Scientist: The starting design is a nanobody against a HicB-like antitoxin domain-containing protein.

The target is: MKSYVFRVVIEEDSFEDGGQAYHAYCPALAGCHTWGHTSEEALVNIQEAVELYVEDLIESSGEIPTDPSKGAVEFDTPSVVVNV

The nanobody is: QVQLVESGGALVQPGGSLRLSCAASGFTISTAIMRWYRQAPGKEREWVATINGRRGLTAYEDSVKGRFTISRDDARNTVYLQMNSLKPEDTAVYYCAKEDEPTSSRSLKDSWGQGTQVTVSS

Modelled complex:
Amino acid sequence: MKSYVFRVVIEEDSFEDGGQAYHAYCPALAGCHTWGHTSEEALVNIQEAVELYVEDLIESSGEIPTDPSKGAVEFDTPSVVVNV
Amino acid sequence: QVQLVESGGALVQPGGSLRLSCAASGFTISTAIMRWYRQAPGKEREWVATINGRRGLTAYEDSVKGRFTISRDDARNTVYLQMNSLKPEDTAVYYCAKEDEPTSSRSLKDSWGQGTQVTVSS
């Protein structure tokens, strides 16, 4: 079983109408972005965006990026992610 | 044609419960990010809760965490908002919304329902 871990970035931003926003993106996956009203909303939505992106890569026979300098790592064994 | 129809709004006493429904047509709710918003008299519309399309992961505005639960029934193409421990400050028109451009734009462009009135008497 292979596991993939992607670093994401969440940063403060503004919606086009000036309302408070949070921008989330995945550096290893070009064009993989989302926005939310809170960092928590942005986080749950970037997870969906990353999964859709990776599914599209697999369906198109593309390689999944695993460049550690962009925060993408592949593991051949089960992994535990700890957020502090 | 995307259509969202909210229902279930009512007058309730503080501490009471309501479940709002949002019947969707013109798209499949499991493919979309769905949100509830509310607008109290004289206030700006505010975000309440989100359920995303793939895993149904949820997020909530701080003042409703632990009291409100967003959920969906994919077979009925319907989104719900279960509201418990209602307070007078929850009085508002509640709107169901579908995100039209979910991940590629800094603008949240949503399709909106007509709203359902929730009144919590103090």
């Amino acid at each position: 079983m292979k596991s993939y871990v992607f670093r994401v970035v969440i940063e403060e931003d503004s919606f086009e109408d000036g309302g408070q926003a949070y921008h989330a993106y995945c550096p290893a996956l070009a064009g993989c972005h989302t926005w939310g009203h809170t960092s928590e909303e942005a986080l749950v939505n970037i997870q969906e965006a990353v999964e859709l992106y990776v599914e599209d890569l697999i369906e198109s026979s593309g390689e999944i990026p695993t460049d550690p300098s962009k925060g993408a790592v592949e593991f051949d064994t089960p992994s535990v992610v700890v957020n502090v | 044609q995307v259509q969202l129809v909210e229902s279930g709004g009512a007058l309730v006493q503080p501490g009471g419960s309501l479940r709002l429904s949002c019947a969707a047509s013109g798209f499949t709710i499991s493919t979309a990010i769905m949100r509830w918003y509310r607008q109290a008299p004289g206030k700006e519309r505010e975000w309440v809760a989100t359920i995303n399309g793939r895993r149904g992961l949820t997020a909530y505005e701080d003042s409703v965490k632990g009291r409100f639960t967003i959920s969906r029934d994919d077979a009925r193409n319907t989104v719900y908002l279960q509201m418990n421990s209602l307070k007078p400050e929850d009085t508002a028109v509640y709107y169901c919304a579908k995100e039209d451009e979910p991940t590629s734009s800094r603008s949240l462009k949503d399709s909106w329902g007509q709203g359902t009135q929730v009144t919590v008497s103090s």

With residues numbered sequentially along each chain, how does it sit?

Colleague: Every structure and outcome here is a prediction, with no binding measurements behind it. The nanobody's CDR2 loop lies along an acidic helix, its Arg54 and Arg55 pairing with target Glu51, and Arg54 also with Glu55. Binder Arg35, Tyr37 and Trp47 gather around target His37, while CDR3 reaches the target stretch from Asp13 to Glu16.

Scientist: The first round changes binder Arg35 to Ile, Pro102 to Asn and Ser107 to Asn. What happens?

Colleague: Predicted binding is greatly reduced. Originally, Arg35 forms a salt bridge with target Glu41, Pro102 grazes Thr34, and Ser107 rests against Glu16. The variant cannot be placed reliably, and no single replacement can be blamed.

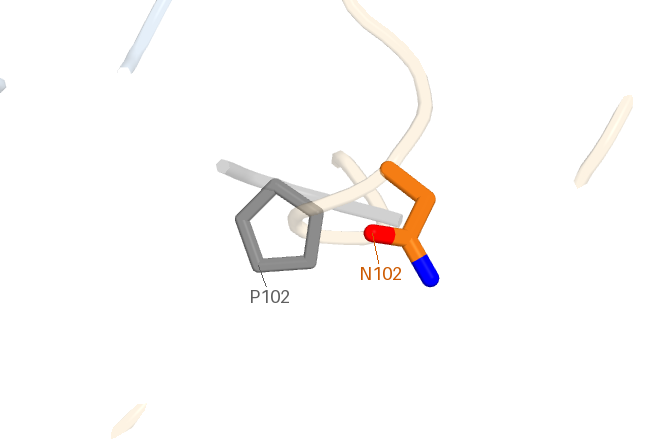
Pro102 to Asn overlaid on the parent's pose, old side chain gray and new orange, with no target residues (blue elsewhere) near enough to draw. Throughout, dashed lines are the polar contacts of just the one model drawn; the text goes by what most predictions agree on, which may be fewer bonds.

Scientist: What about binder Ile33 to Gln, Arg54 to Val and Arg106 to Leu, one in each CDR?

Colleague: The modelled interface deteriorates sharply, leaving no dependable pose. Ile33 normally touches target Asn45, while Arg54 pairs with Glu51 and Glu55, and Arg106 with Asp13. Removing positive charges facing these acids is plausibly costly.

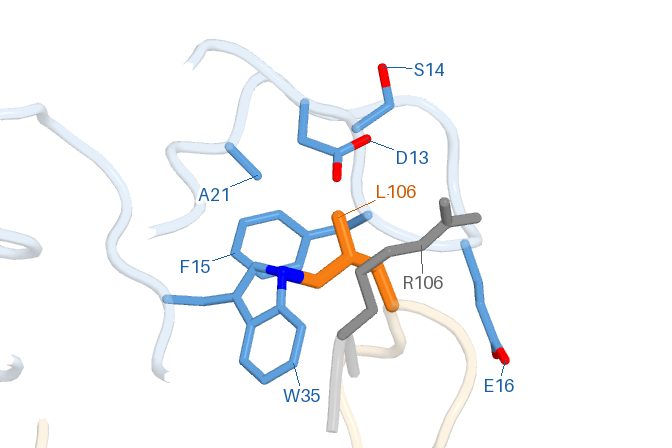
Arg106 to Leu near target Asp13, Phe15 and Trp35.

Scientist: And Asn52 to Arg alone, in CDR2?

Colleague: It is predicted to be strongly deleterious. Asn52 hydrogen-bonds to target Glu48 and the Val44 backbone. The variant's placement is uncertain, but arginine may be too bulky here despite its complementary charge.

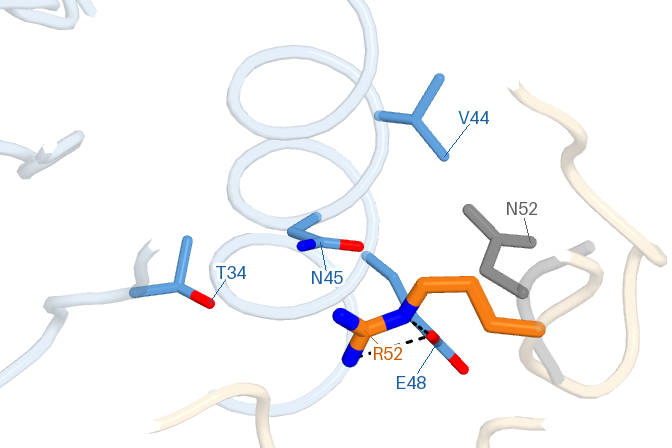
Asn52 to Arg beside target Val44, Asn45 and Glu48.

Scientist: How does Leu108 to Met fare in CDR3?

Colleague: It comes out behind in the prediction. Leucine lies against target Phe15. Methionine is also hydrophobic but more flexible and may fit less well, though no trustworthy pose confirms that.

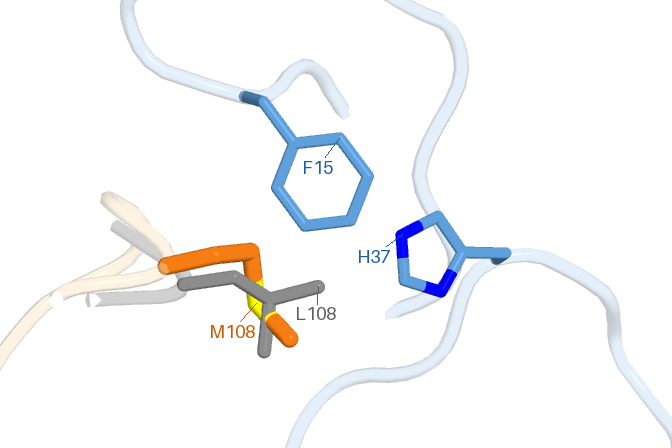
Leu108 to Met with target Phe15 and His37.

Scientist: What do Arg54 to Lys and Arg55 to Lys do in CDR2?

Colleague: They are predicted to weaken binding, and the new contacts are unclear. Lysine keeps the charge, so arginine's broad, hydrogen-bonding guanidinium group may matter for engaging target Glu51 and Glu55.

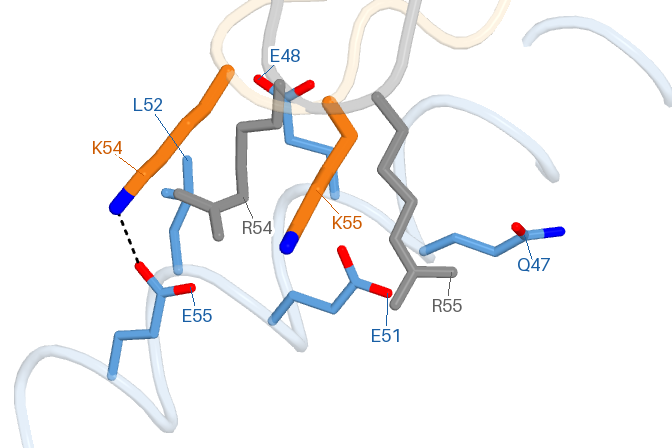
Arg54 to Lys and Arg55 to Lys near target Glu51 and Glu55.

Scientist: And Arg35 to Leu by itself, in CDR1?

Colleague: Predicted binding is much reduced, with no settled pose. Arginine lies against target His37 and pairs with Glu41. Leucine, like the earlier isoleucine, cannot form that salt bridge, which probably contributes.

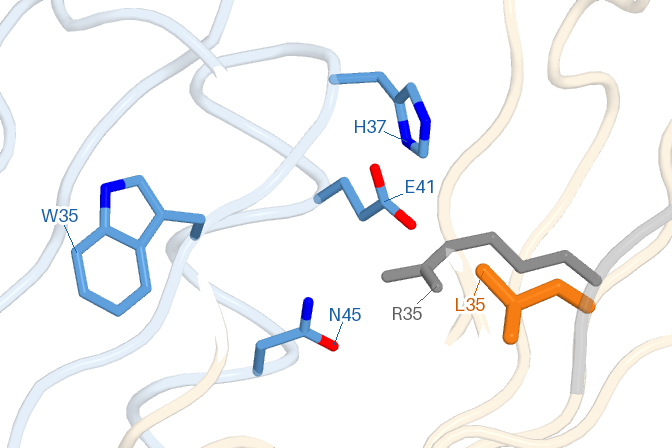
Arg35 to Leu beside target His37 and Glu41.

Scientist: What follows from Glu101 to Asp, Thr103 to Tyr and Ser104 to Gly in CDR3?

Colleague: The modelled interface improves, and this becomes the parent sequence for further replacements. Where Thr103 only skims the target, Tyr103 meets Ala49 and Leu52, hydrogen-bonds to Asp56, and bonds through its backbone to Thr34. A hydroxyl-tipped ring seems suited to this hydrophobic patch with an acidic edge. Binder Asp101 has no steady contact, Gly104 hardly any, and Arg106 gains contact with target Glu16. The credit belongs to the replacements jointly.

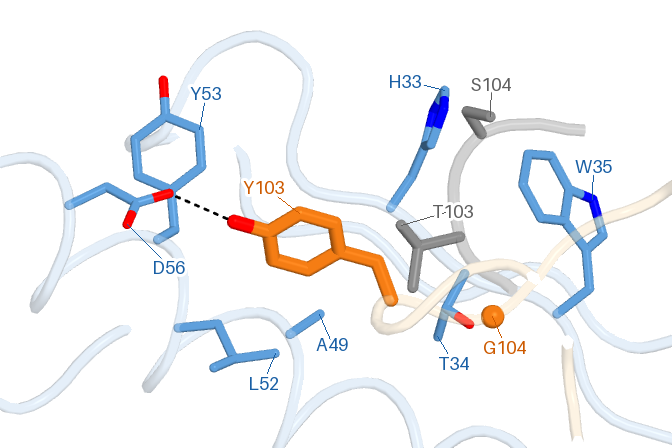
Thr103 to Tyr and Ser104 to Gly among target Thr34, Ala49, Leu52 and Asp56.

Scientist: In that loop, what about Pro102 to Ala with Ser107 to Gly?

Colleague: The pair comes out far behind in the prediction and has no reliable placement. Pro102 only brushes target Glu48 and Leu52, while Ser107 meets Glu16. Both replacements add backbone freedom, which might loosen the loop.

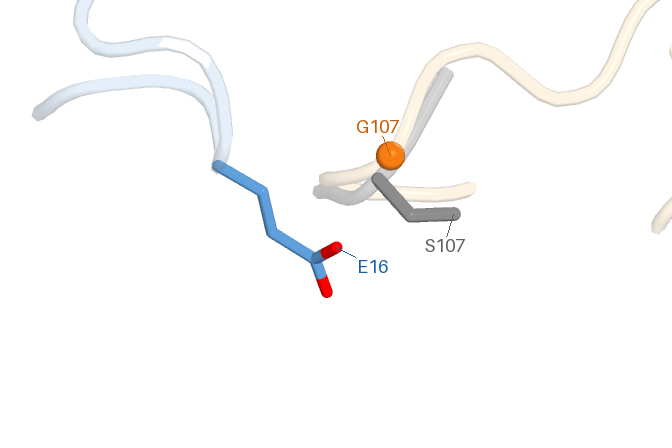
Ser107 to Gly beside target Glu16.

Scientist: And binder Gly53 to Ala with Tyr103 to Thr?

Colleague: Predicted binding is essentially unchanged, so the parent sequence stays. Both positions keep their backbone hydrogen bonds, to target Glu48 and Thr34 respectively. Threonine still touches Ala49 but loses Leu52 and Asp56, suggesting that tyrosine's extra reach is dispensable here.

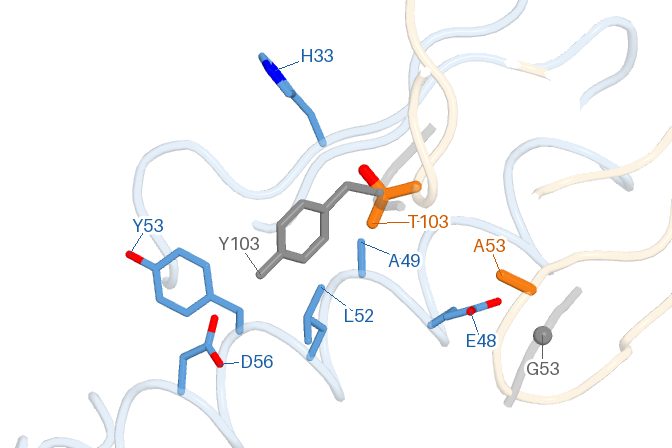
Tyr103 to Thr and Gly53 to Ala with target Glu48, Ala49 and Leu52.

Scientist: How about Thr31 to Tyr, Arg54 to Trp and Leu108 to Ile, across the CDRs?

Colleague: They are predicted to weaken binding greatly. In the parent sequence, Thr31 scarcely reaches the target, Arg54 pairs with its helix glutamates, and Leu108 contacts Phe15 and His37. Lost charge or altered shape could contribute, but the new arrangement is unresolved.

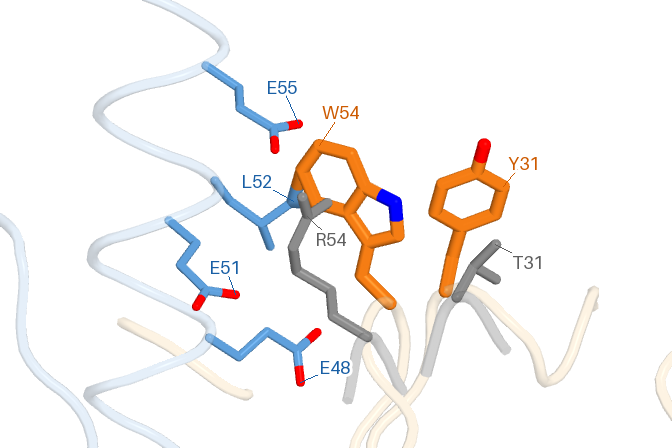
Arg54 to Trp and Thr31 to Tyr near target Glu48, Glu51 and Glu55.

Scientist: What does Glu99 to Gln do in CDR3?

Colleague: It is predicted to be beneficial and joins the parent sequence. Glutamate has no stable contact, and glutamine merely grazes target Asn45, so contacts explain little. Removing a negative charge may ease repulsion from the acidic target.

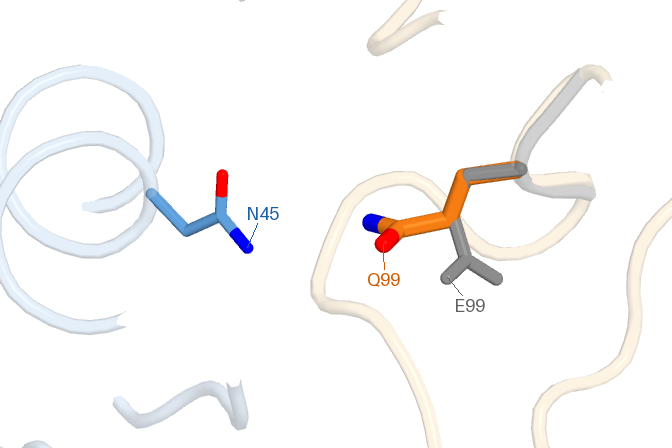
Glu99 to Gln beside target Asn45.

Scientist: Suppose binder Gly53 to Ala, Tyr103 to Thr and Leu108 to Met come together?

Colleague: The modelled interface deteriorates severely. The backbone hydrogen bonds persist, but Thr103 loses target Ala49 and Leu52, and Met108 keeps Phe15 while losing His37. Thinner packing at both sites may explain the contrast with the earlier neutral pair, although the parent sequence also differs.

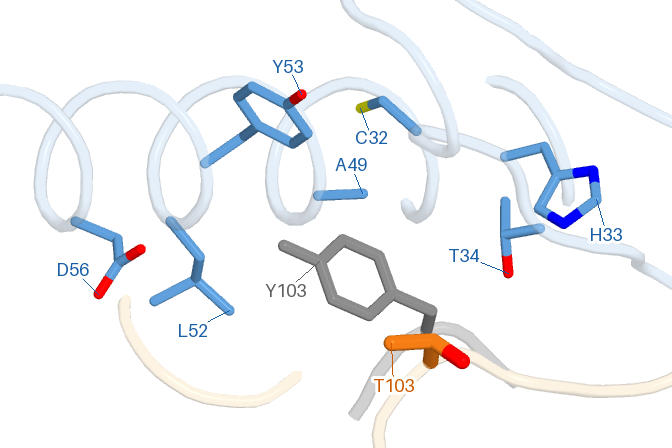
Tyr103 to Thr near target Thr34, Ala49 and Leu52.

Scientist: And binder Arg35 to His, Tyr103 to Phe and Leu108 to Lys?

Colleague: Predicted binding is sharply reduced, with no credible pose. Phenylalanine keeps the ring, but histidine is shorter than arginine and mostly neutral, so it may miss target Glu41. Lysine brings charge where leucine meets Phe15.

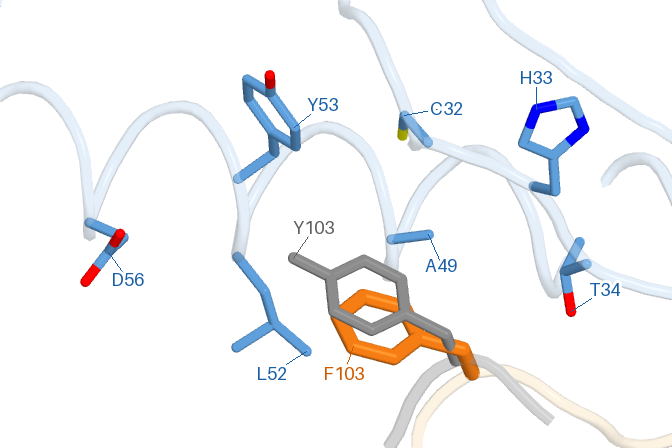
Tyr103 to Phe with target Ala49, Leu52 and Asp56.

Scientist: What about Arg55 to Asn in CDR2 and Ser105 to Leu in CDR3?

Colleague: This round comes out far behind in the prediction. Arg55 pairs with target Glu51, and Ser105 lightly touches Phe15 and Trp35. With the variant's position uncertain, lost charge and added bulk both remain possible causes.

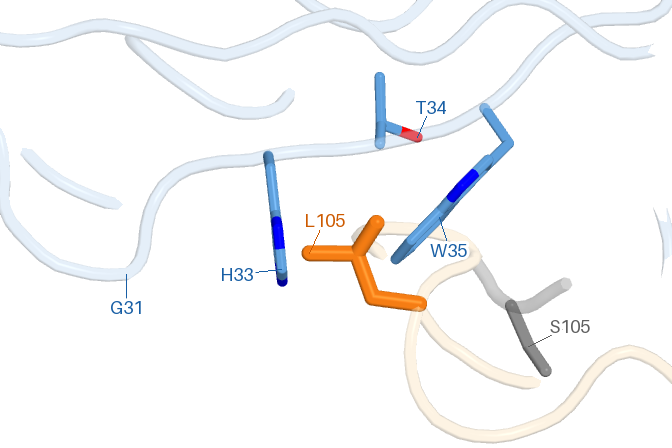
Ser105 to Leu overlaid on the parent's pose, near target His33 and Trp35.

Scientist: And binder Arg54 to Glu, Arg55 to Lys and Ser107 to Tyr?

Colleague: They are predicted to be highly deleterious, and no clear pose emerges. Glu54 may repel target Glu55, the arginine's former partner, while tyrosine may crowd the spot where serine meets Glu16.

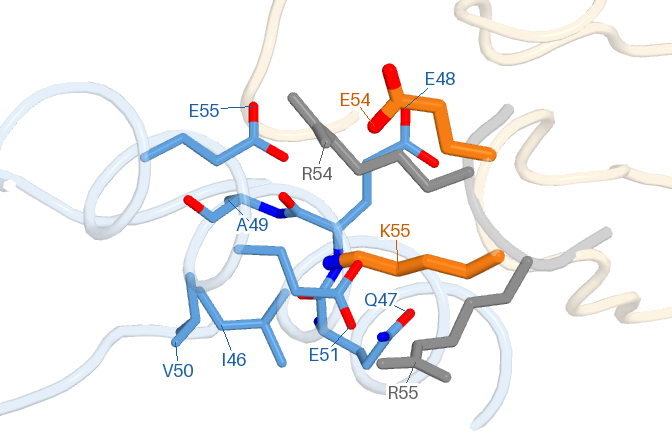
Arg54 to Glu and Arg55 to Lys overlaid on the parent's pose, near target Glu51 and Glu55.

Scientist: How do binder Gly53 to Leu, Arg55 to Leu and Tyr103 to Val fare?

Colleague: They are predicted to weaken binding drastically, and the nanobody sits differently. Leu53 loses the backbone bond to target Glu48, and Leu55 meets Phe15 instead of Glu51. Val103 retains Thr34 and Ala49 but trades Leu52 for Asn45 and Glu48. A more hydrophobic CDR2 may suit the acidic helix poorly.

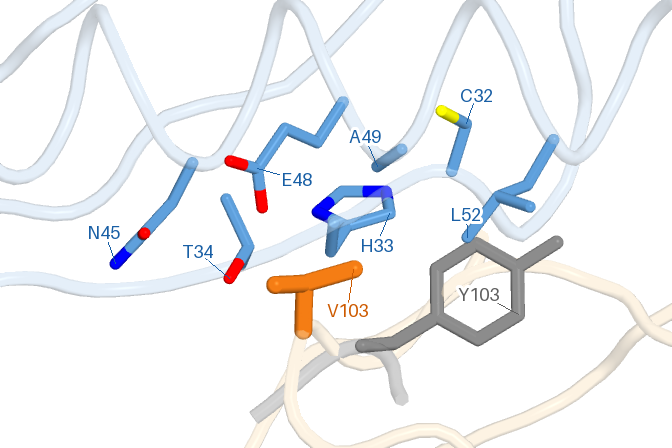
Tyr103 to Val among target Thr34, Asn45, Glu48 and Ala49.

Scientist: What of Asn52 to Ser in CDR2 with Asp110 to Gln in CDR3?

Colleague: Predicted binding is improved, and both are kept. Ser52 gives up the hydrogen bond to target Val44 and only brushes the helix, while position 110 has no steady contact before or after. Elsewhere, binder Tyr37 gains a hydrogen bond to target His37, Leu57 meets Gln47 and Arg106 meets Phe15, though Leu108 loses His37. A smaller residue at 52 or less negative charge could be responsible.

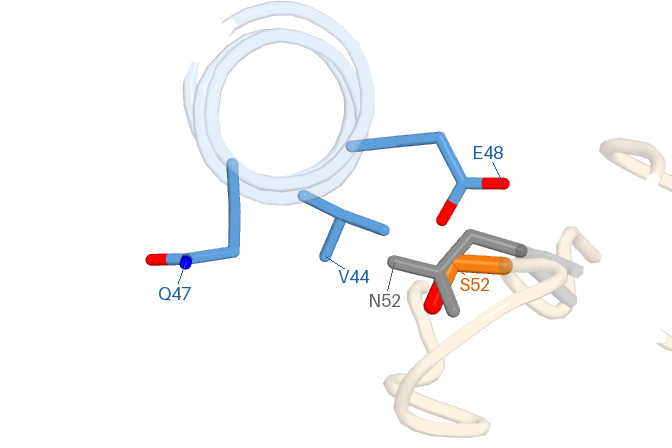
Asn52 to Ser beside target Val44, Gln47 and Glu48.

Scientist: Which design is best overall?

Colleague: That one, which comes out far ahead of the start in the prediction, with a confidently modelled interface. It carries Asn52 to Ser, Glu99 to Gln, Glu101 to Asp, Thr103 to Tyr, Ser104 to Gly and Asp110 to Gln.

Its sequence is: QVQLVESGGALVQPGGSLRLSCAASGFTISTAIMRWYRQAPGKEREWVATISGRRGLTAYEDSVKGRFTISRDDARNTVYLQMNSLKPEDTAVYYCAKQDDPYGSRSLKQSWGQGTQVTVSS

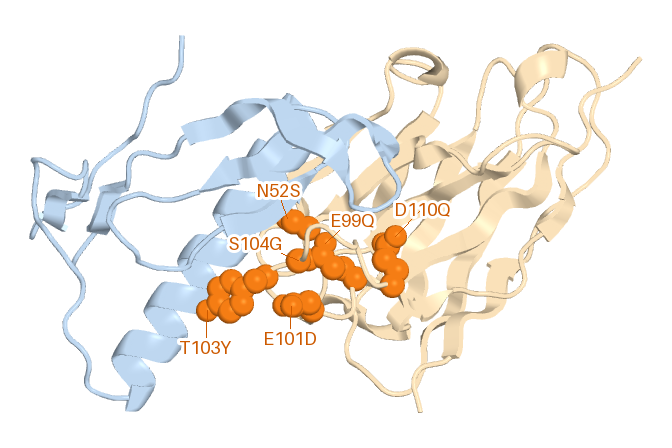
The final complex, target pale blue and binder pale orange, with side chains changed from the start as orange spheres.

Scientist: So what does this target want from a binder?

Colleague: The predictions favor arginines facing its acids: binder Arg35 at target Glu41, and the Arg54 and Arg55 pair at Glu55 and Glu51. Binder Arg106 likewise meets Asp13, though no round isolates it. Framework Tyr37 and Trp47 supply aromatic packing at target His37, but neither is varied.

They also favor leucine at binder position 108 against target Phe15, a small polar residue at 52, and neutral glutamine over glutamate at 99. Position 103 contributes a backbone bond to target Thr34 and packing near Ala49, with tyrosine reaching furthest and threonine tolerated in one combination. They argue against bulk at 52, stripping positive charge from CDR2, treating lysine as equivalent to arginine there, and making CDR3 more flexible at 102 and 107 together.